Biochemist: What is the starting design, and how does it sit on its target, a Microvirga antitoxin SocA-like Panacea domain-containing protein?

Target: MAYPPIAVANTLIARHAASGGITHKRIQTLCYLLYGWSIPILGKPLLTEAPEVWSEGPIFGRLFARLSSYGDAPITEPVQVKGCPAVPDEDTITHELIEWVDERHAGLPEASLSLLAHGPNSPWRRVAEEHHFLLSDPIEIPQAVIAHHFTAQARQVSLIQ

Starting design: RRLERRRRARNILREAKSIFAESSDESDEEALELISSLLRFAFEDFIENGGTLREYIEIFEEV

The predicted pose of the binder on its target:
Amino acid sequence: MAYPPIAVANTLIARHAASGGITHKRIQTLCYLLYGWSIPILGKPLLTEAPEVWSEGPIFGRLFARLSSYGDAPITEPVQVKGCPAVPDEDTITHELIEWVDERHAGLPEASLSLLAHGPNSPWRRVAEEHHFLLSDPIEIPQAVIAHHFTAQARQVSLIQ
Amino acid sequence: RRLERRRRARNILREAKSIFAESSDESDEEALELISSLLRFAFEDFIENGGTLREYIEIFEEV
């Protein structure tokens, strides 16, 4: 099953509420990583919207609109959205995948996490370079570019690179 | 049975990784579609036969 980014964001917020919350920037990066890792793990994206090429990295535009008012402050309570509640408790697969991505990156400082999202050879950077970093219009990162990138990373034990 | 679903997952994941190793890049649409289909089947088969996502990811990372 696939979910709007805000539903996944609210699951992340709930996971971090007791430990001081989670910032908008970290939510965006983890949602991007969930979009990417879900393709080789589930065979399809977990999120119903594609990430876009923004100057700060890959960003889900509608999620940005909902979370931008928090600035850099940690978010400690889920954001109420009519018709789009959090991921249901009964979808244990989705909750486990969110947990796995969150825990896999828990020890990384924000700069290191950001580098995963828009560093050299990232899907973001490939598209941004094609547009000469002229990012005034929304540009979606093609799913195929993301799929190839994360499928390549999924072969870490077997790859010689 | 648990051992059998794990063995099936390893075999399918190994095949998907082999096809990926032979592909050139994201423009090889036939290879990417085959890989995606194998990955989706492997995951769905594993879950439908009583596996957990955590078990599946462990196999995924080992292969």
């Amino acid at each position: 099953m696939a979910y709007p980014p805000i539903a996944v964001a609210n699951t992340l917020i709930a996971r971090h509420a007791a430990s001081g919350g989670i910032t908008h920037k970290r939510i965006q990066t983890l949602c991007y990583l969930l979009y990417g890792w879900s393709i080789p793990i589930l065979g399809k994206p977990l999120l119903t919207e594609a990430p876009e090429v923004w100057s700060e990295g890959p960003i889900f535009g509608r999620l940005f609109a909902r979370l931008s008012s928090y600035g850099d402050a940690p978010i400690t309570e889920p954001v109420q959205v009519k018709g789009c509640p959090a991921v249901p408790d009964e979808d244990t697969i989705t909750h486990e995948l969110i947990e796995w991505v969150d825990e896999r990156h828990a020890g990384l400082p924000e700069a290191s996490l950001s580098l995963l999202a828009h560093g050299p050879n990232s899907p973001w950077r490939r598209v941004a370079e094609e547009h000469h970093f002229l990012l005034s219009d929304p540009i979606e990162i093609p799913q195929a570019v993301i799929a190839h990138h994360f499928t390549a990373q999924a072969r870490q034990v077997s790859l010689i690179q | 049975r648990r051992l059998e679903r794990r063995r099936r997952a390893r075999n399918i994941l190994r095949e998907a990784k082999s096809i990926f190793a032979e592909s050139s890049d994201e423009s090889d649409e036939e290879a990417l579609e085959l890989i995606s289909s194998l990955l989706r089947f492997a995951f769905e088969d594993f879950i439908e036969n009583g596996g957990t996502l955590r078990e599946y990811i462990e196999i995924f990372e080992e292969v």

Structural biologist: It is a 63-residue, three-helix minibinder. Helix 1 lies against the target helix bearing H148 and R155, helix 2 crosses target P40 to G43, and helix 3 meets target I41 and the helix spanning I93 to R104. All structures and outcomes here are computed, and none has been measured.

Biochemist: How does the first round, K17->F, compare with the start?

Structural biologist: It probably performs far worse and is dropped. Binder K17, in helix 1, rests against target R155. The variant cannot be placed reliably, so contacts offer no explanation.

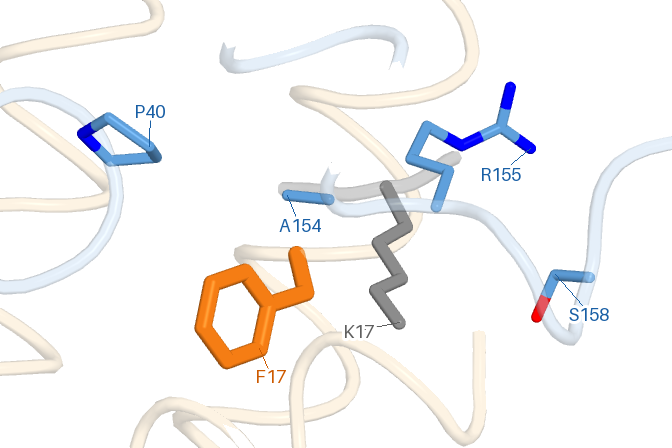
K17->F overlaid on the earlier pose, with the old side chain gray, the new one orange, and target A154 and R155 blue. Throughout, dashed lines are the polar contacts of just the one model drawn; the text follows the consensus of the predictions, so the two can differ.

Biochemist: Would E26->P be expected to raise or lower binding?

Structural biologist: Raise it, most likely, so it stays. This loop residue trades a salt bridge with target R126 for packing against it, and still touches target H148. Proline may help by stiffening the loop.

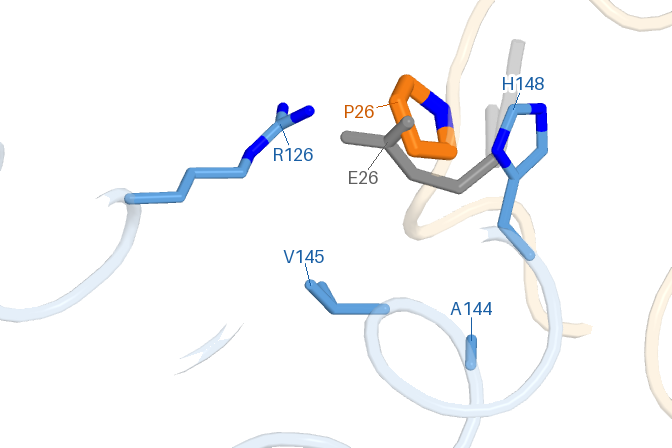
E26->P beside target R126 and H148.

Biochemist: How does predicted binding shift with P26->N/F43->W/E58->R/E61->N?

Structural biologist: Sharply downward in the prediction, so the set is dropped. It replaces the proline, enlarges the ring against target L42 and I93, and removes the charge paired with target R104. Without a dependable pose, no single mutation can be blamed.

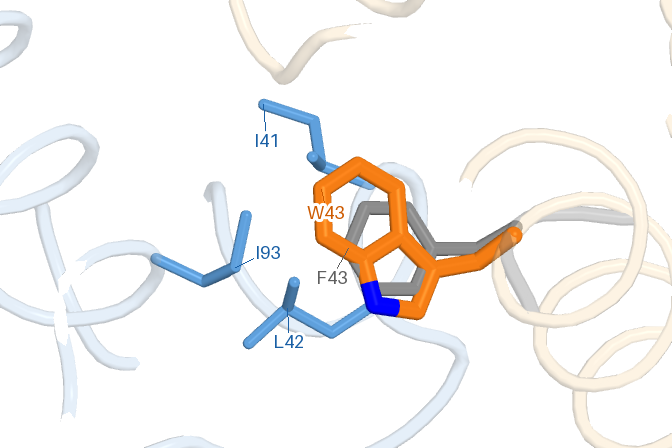
F43->W overlaid on the earlier pose, near target L42 and I93.

Biochemist: Tell me if L53->I is expected to compromise binding.

Structural biologist: Yes, predicted binding falls, and L53 stays. In helix 3, leucine meets target E96 and L97, while isoleucine meets I93 and E96. Branching nearer the backbone may fit less well here.

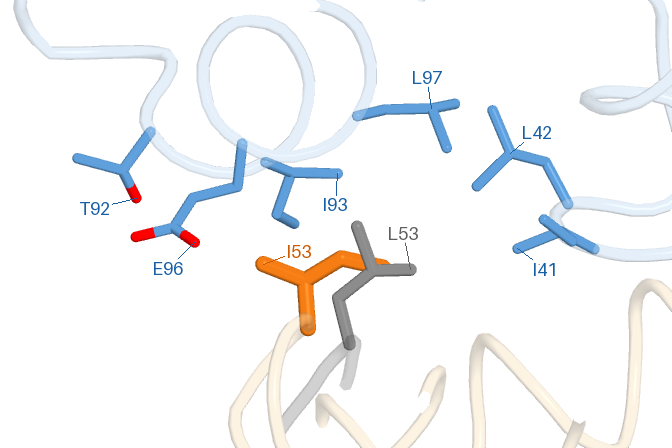
L53->I beside target I93, E96 and L97.

Biochemist: How does F43->A compare with the best design so far?

Structural biologist: It probably does far worse, so F43 remains. This helix 2 ring lies against target L42 and I93, whereas alanine only grazes target I41 and L42, presumably leaving the hydrophobic patch poorly covered.

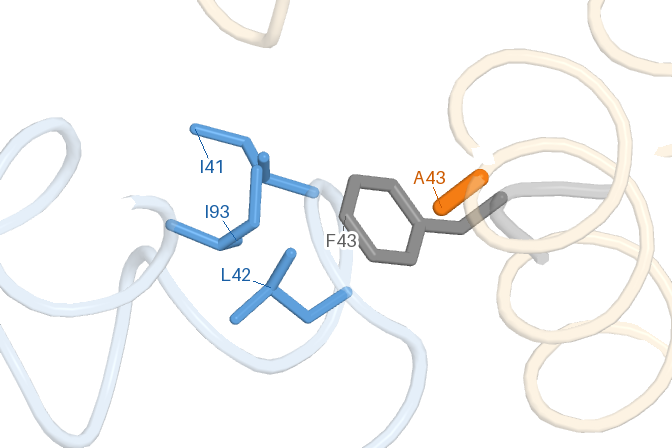
F43->A beside target I41, L42 and I93.

Biochemist: Would E61->R be predicted to raise or lower binding?

Structural biologist: Most likely lower it greatly, so it is dropped. Binder E61, in helix 3, forms a salt bridge with target R104. Arginine reaches target V157 but puts a positive charge beside R104, which suggests repulsion.

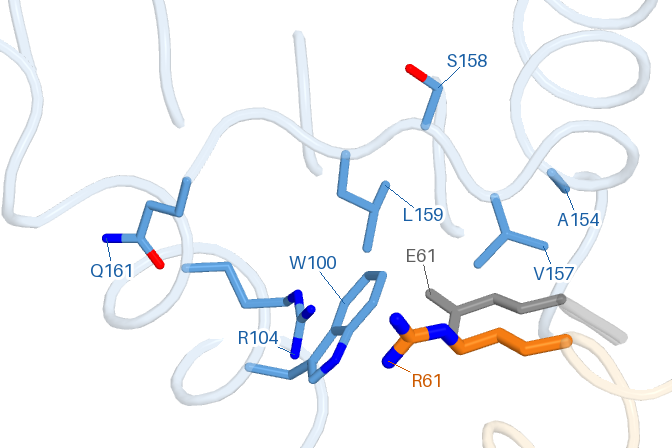
E61->R beside target R104 and V157.

Biochemist: Does computed binding shift with E61->L?

Structural biologist: It is predicted to shift upward, and L61 is kept. Leucine also gives up the salt bridge, but settles against target W37 and A154. Nonpolar packing apparently more than repays the lost charge pair.

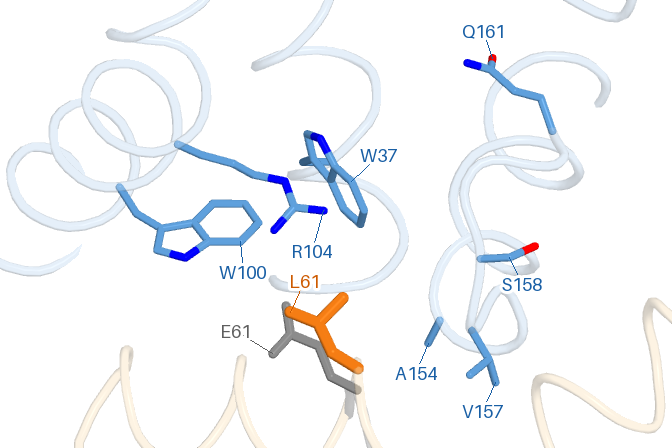
E61->L beside target W37, R104 and A154.

Biochemist: Is L39->F/R40->A expected to compromise binding?

Structural biologist: No, modelled binding strengthens, and both carry forward. In helix 2, F39 keeps leucine's contact with target P40 and adds target T151, while A40 loses arginine's hydrogen bond to the target G43 backbone. The ring's reach may help, but this round cannot separate the mutations.

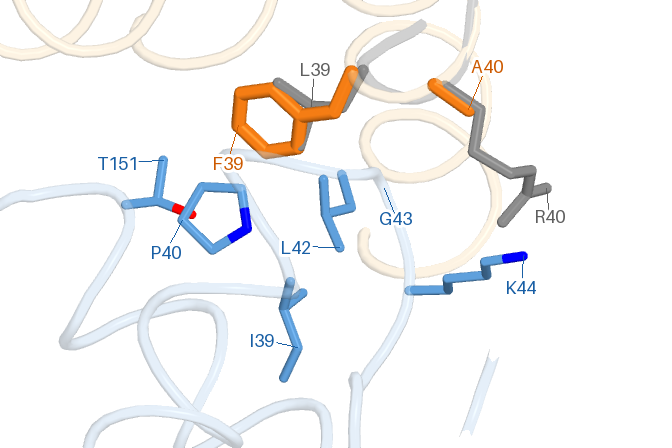
L39->F/R40->A beside target P40, G43 and T151.

Biochemist: How does F20->Y/S36->I/F60->W/L61->K fare?

Structural biologist: Probably far worse than the best design so far, and none is kept. Binder Y20 and W60 gain hydrogen bonds to target H148 and the P40 backbone, respectively, and binder I36 fits closer to target I39 and G43. But binder K61 leaves target W37 and A154 and lies near R104. That echoes the arginine result, though any of the four could contribute.

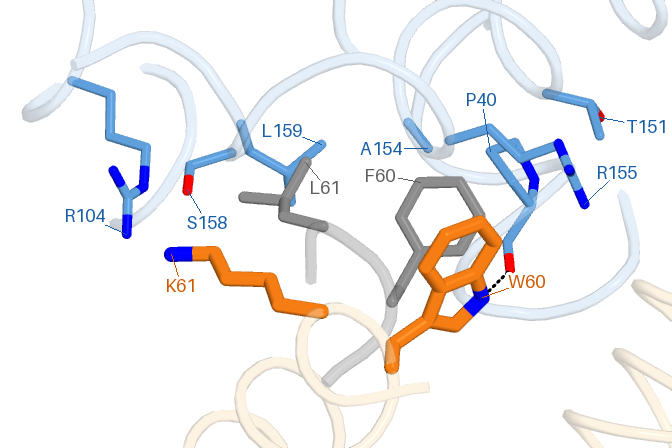
F60->W/L61->K beside target P40, R104 and A154.

Biochemist: Would K17->Y/F20->L/L32->W/F39->Q be expected to raise or lower binding?

Structural biologist: Lower it, most likely, so the set is dropped. Binder Y17 leans on target T151, and binder W32 trades target Q143 and A144 for I39 and A147. Binder L20 loses the ring's contacts with target A147 and H148, while binder Q39 hydrogen-bonds to target T151 instead of packing there. Losing either phenylalanine could be the cost.

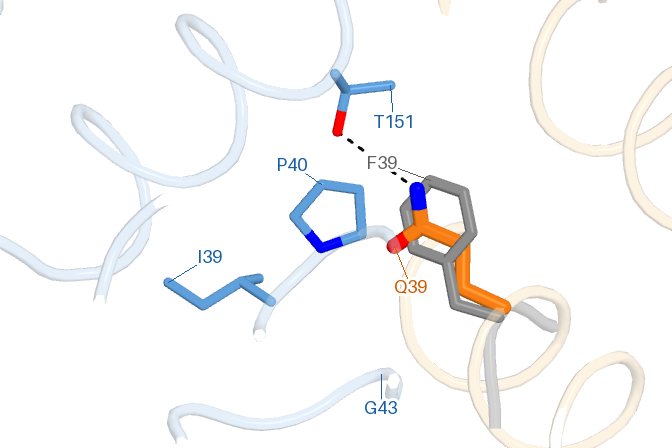
F39->Q beside target P40 and T151.

Biochemist: How does modelled binding shift with F39->I?

Structural biologist: Downward, by prediction, so F39 stays. Isoleucine touches target P40 through G43 but misses T151. Bridging the two target helices seems to matter more than extra contact along one.

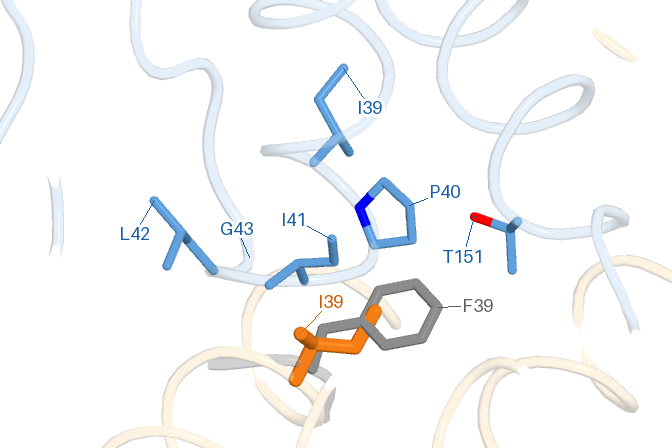
F39->I beside target P40, G43 and T151.

Biochemist: Is K17->F expected to compromise binding in the best design so far?

Structural biologist: No, here it strengthens predicted binding and is kept. Lysine only brushes target T151 and A154, while the ring lies against both and R155. The same mutation fares far worse in the starting design, so its value apparently depends on the mutations adopted since.

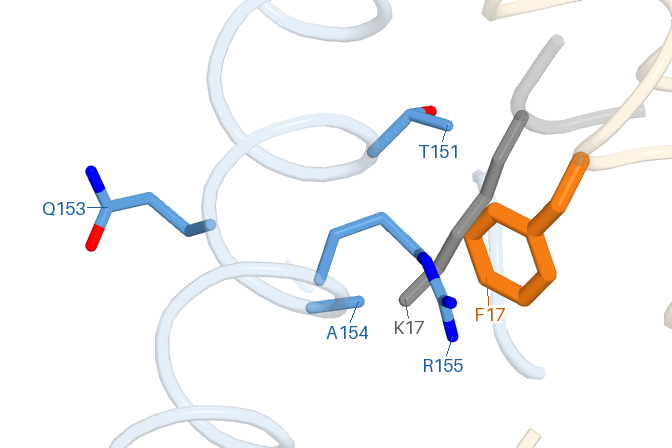
K17->F beside target T151, A154 and R155.

Biochemist: How does S36->L compare?

Structural biologist: It probably matches the best design so far, which stays unchanged. In helix 2, serine skims target I39 and G43. Leucine makes fuller contact with I39, to no evident benefit.

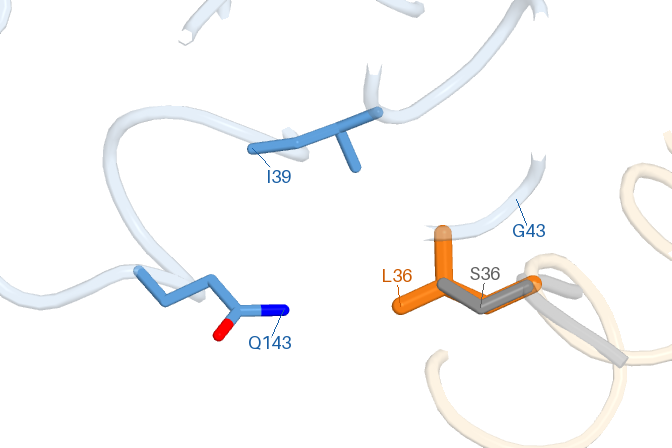
S36->L beside target I39 and G43.

Biochemist: Is E62->S predicted to raise or lower binding?

Structural biologist: Likely neither, so it is set aside. At the end of helix 3, either side chain scarcely reaches target S158.

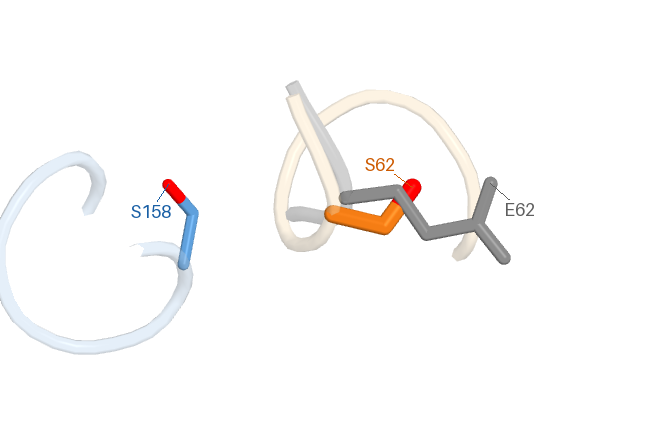
E62->S beside target S158.

Biochemist: How does predicted binding shift with F17->M/P26->A/F39->Y/V63->Q?

Structural biologist: It is expected to fall steeply, and none is kept. Binder M17 retains target R155 but loses T151 and A154, and binder Q63 loses valine's backbone hydrogen bond to target R155. Binder A26 adds target V145 but may loosen the loop, while binder Y39 keeps the ring's partners and adds a hydroxyl. The cause remains unresolved.

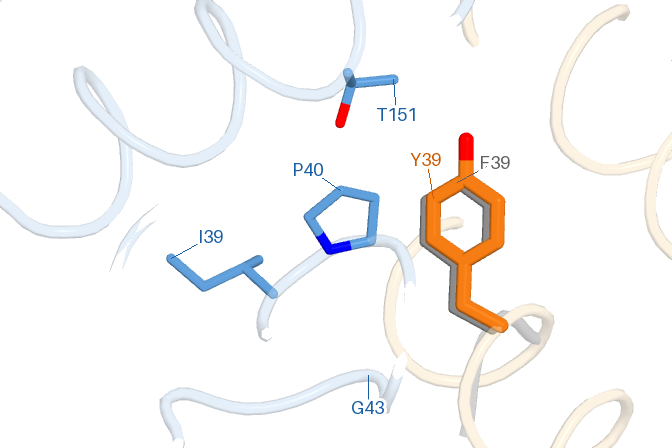
F39->Y beside target P40 and T151.

Biochemist: Tell me if L32->R/S36->L/F60->L/E62->S is predicted to compromise binding.

Structural biologist: No, computed binding improves, and all four carry forward. Binder R32 still meets target A144, and binder L36 makes only glancing contact. Binder L60 keeps target P40 and I41 but gives up W37 and A154, which binder L61 now touches, while binder S62 reaches target Q161. S36->L and E62->S each look neutral alone, so the gain may come from the other two or from the combination.

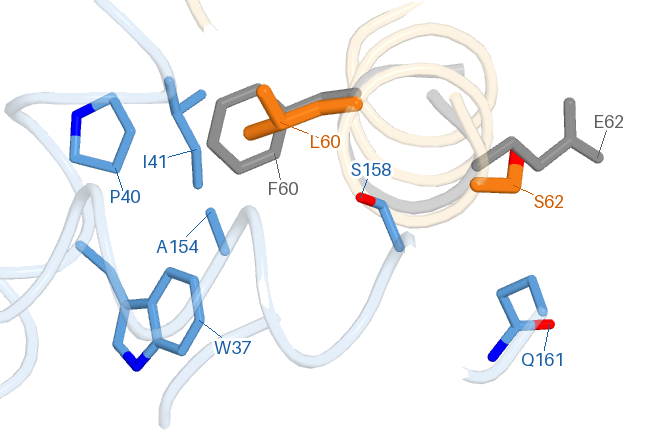
F60->L/E62->S beside target P40, I41 and Q161.

Biochemist: How does F43->V compare with that design?

Structural biologist: It probably matches it, so F43 stays. Valine keeps target L42 and loses I93. Unlike alanine in an earlier design, it may offer just enough hydrophobic bulk.

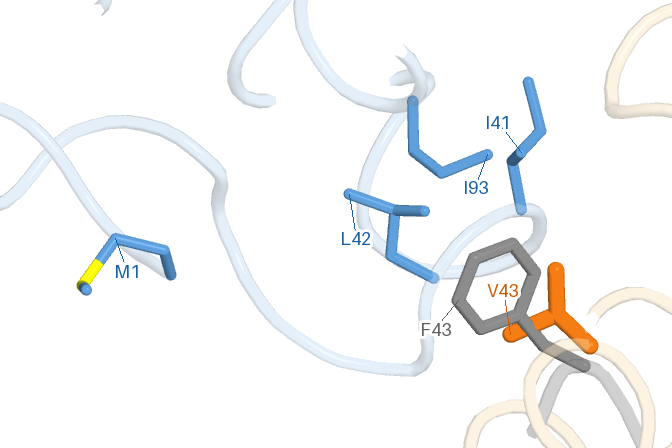
F43->V beside target L42 and I93.

Biochemist: Which design is best overall?

Structural biologist: The one carrying K17->F/E26->P/L32->R/S36->L/L39->F/R40->A/F60->L/E61->L/E62->S, predicted to bind far better than the start, in a confidently modelled complex.

Final design: RRLERRRRARNILREAFSIFAESSDPSDEEARELILSLFAFAFEDFIENGGTLREYIEILLSV

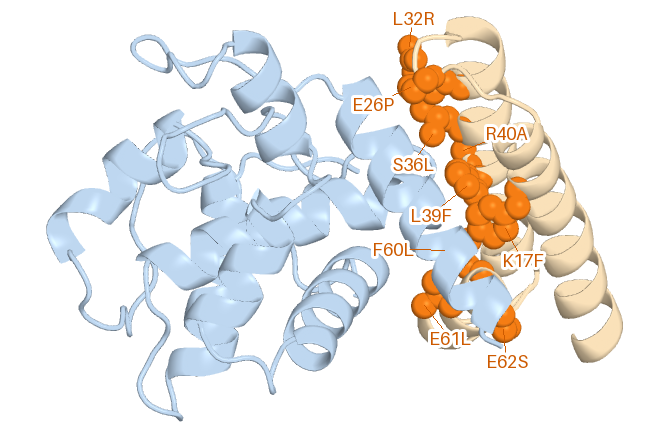
The final complex, with the target pale blue, the binder pale orange, and side chains that differ from the start as orange spheres.

Biochemist: What does this target want from a binder?

Structural biologist: The predictions favor a largely hydrophobic face. Binder F17 and F20 cover the target helix from H148 to R155, though F17 helps only with other mutations in place. Binder F39 bridges target P40 and T151, and proline suits binder position 26. In helix 3, L53 fits against target I93 and L97, and L61 against target W37, W100 and A154. Binder Y56, I57 and L60 cover target I41, and binder R54, never varied, pairs with target E99 and E103. Binder position 43 appears to need nonpolar bulk, from phenylalanine or valine.

On the binder, the predictions disfavor alanine at 43, isoleucine at 39 or 53, and a positive charge at 61, next to target R104.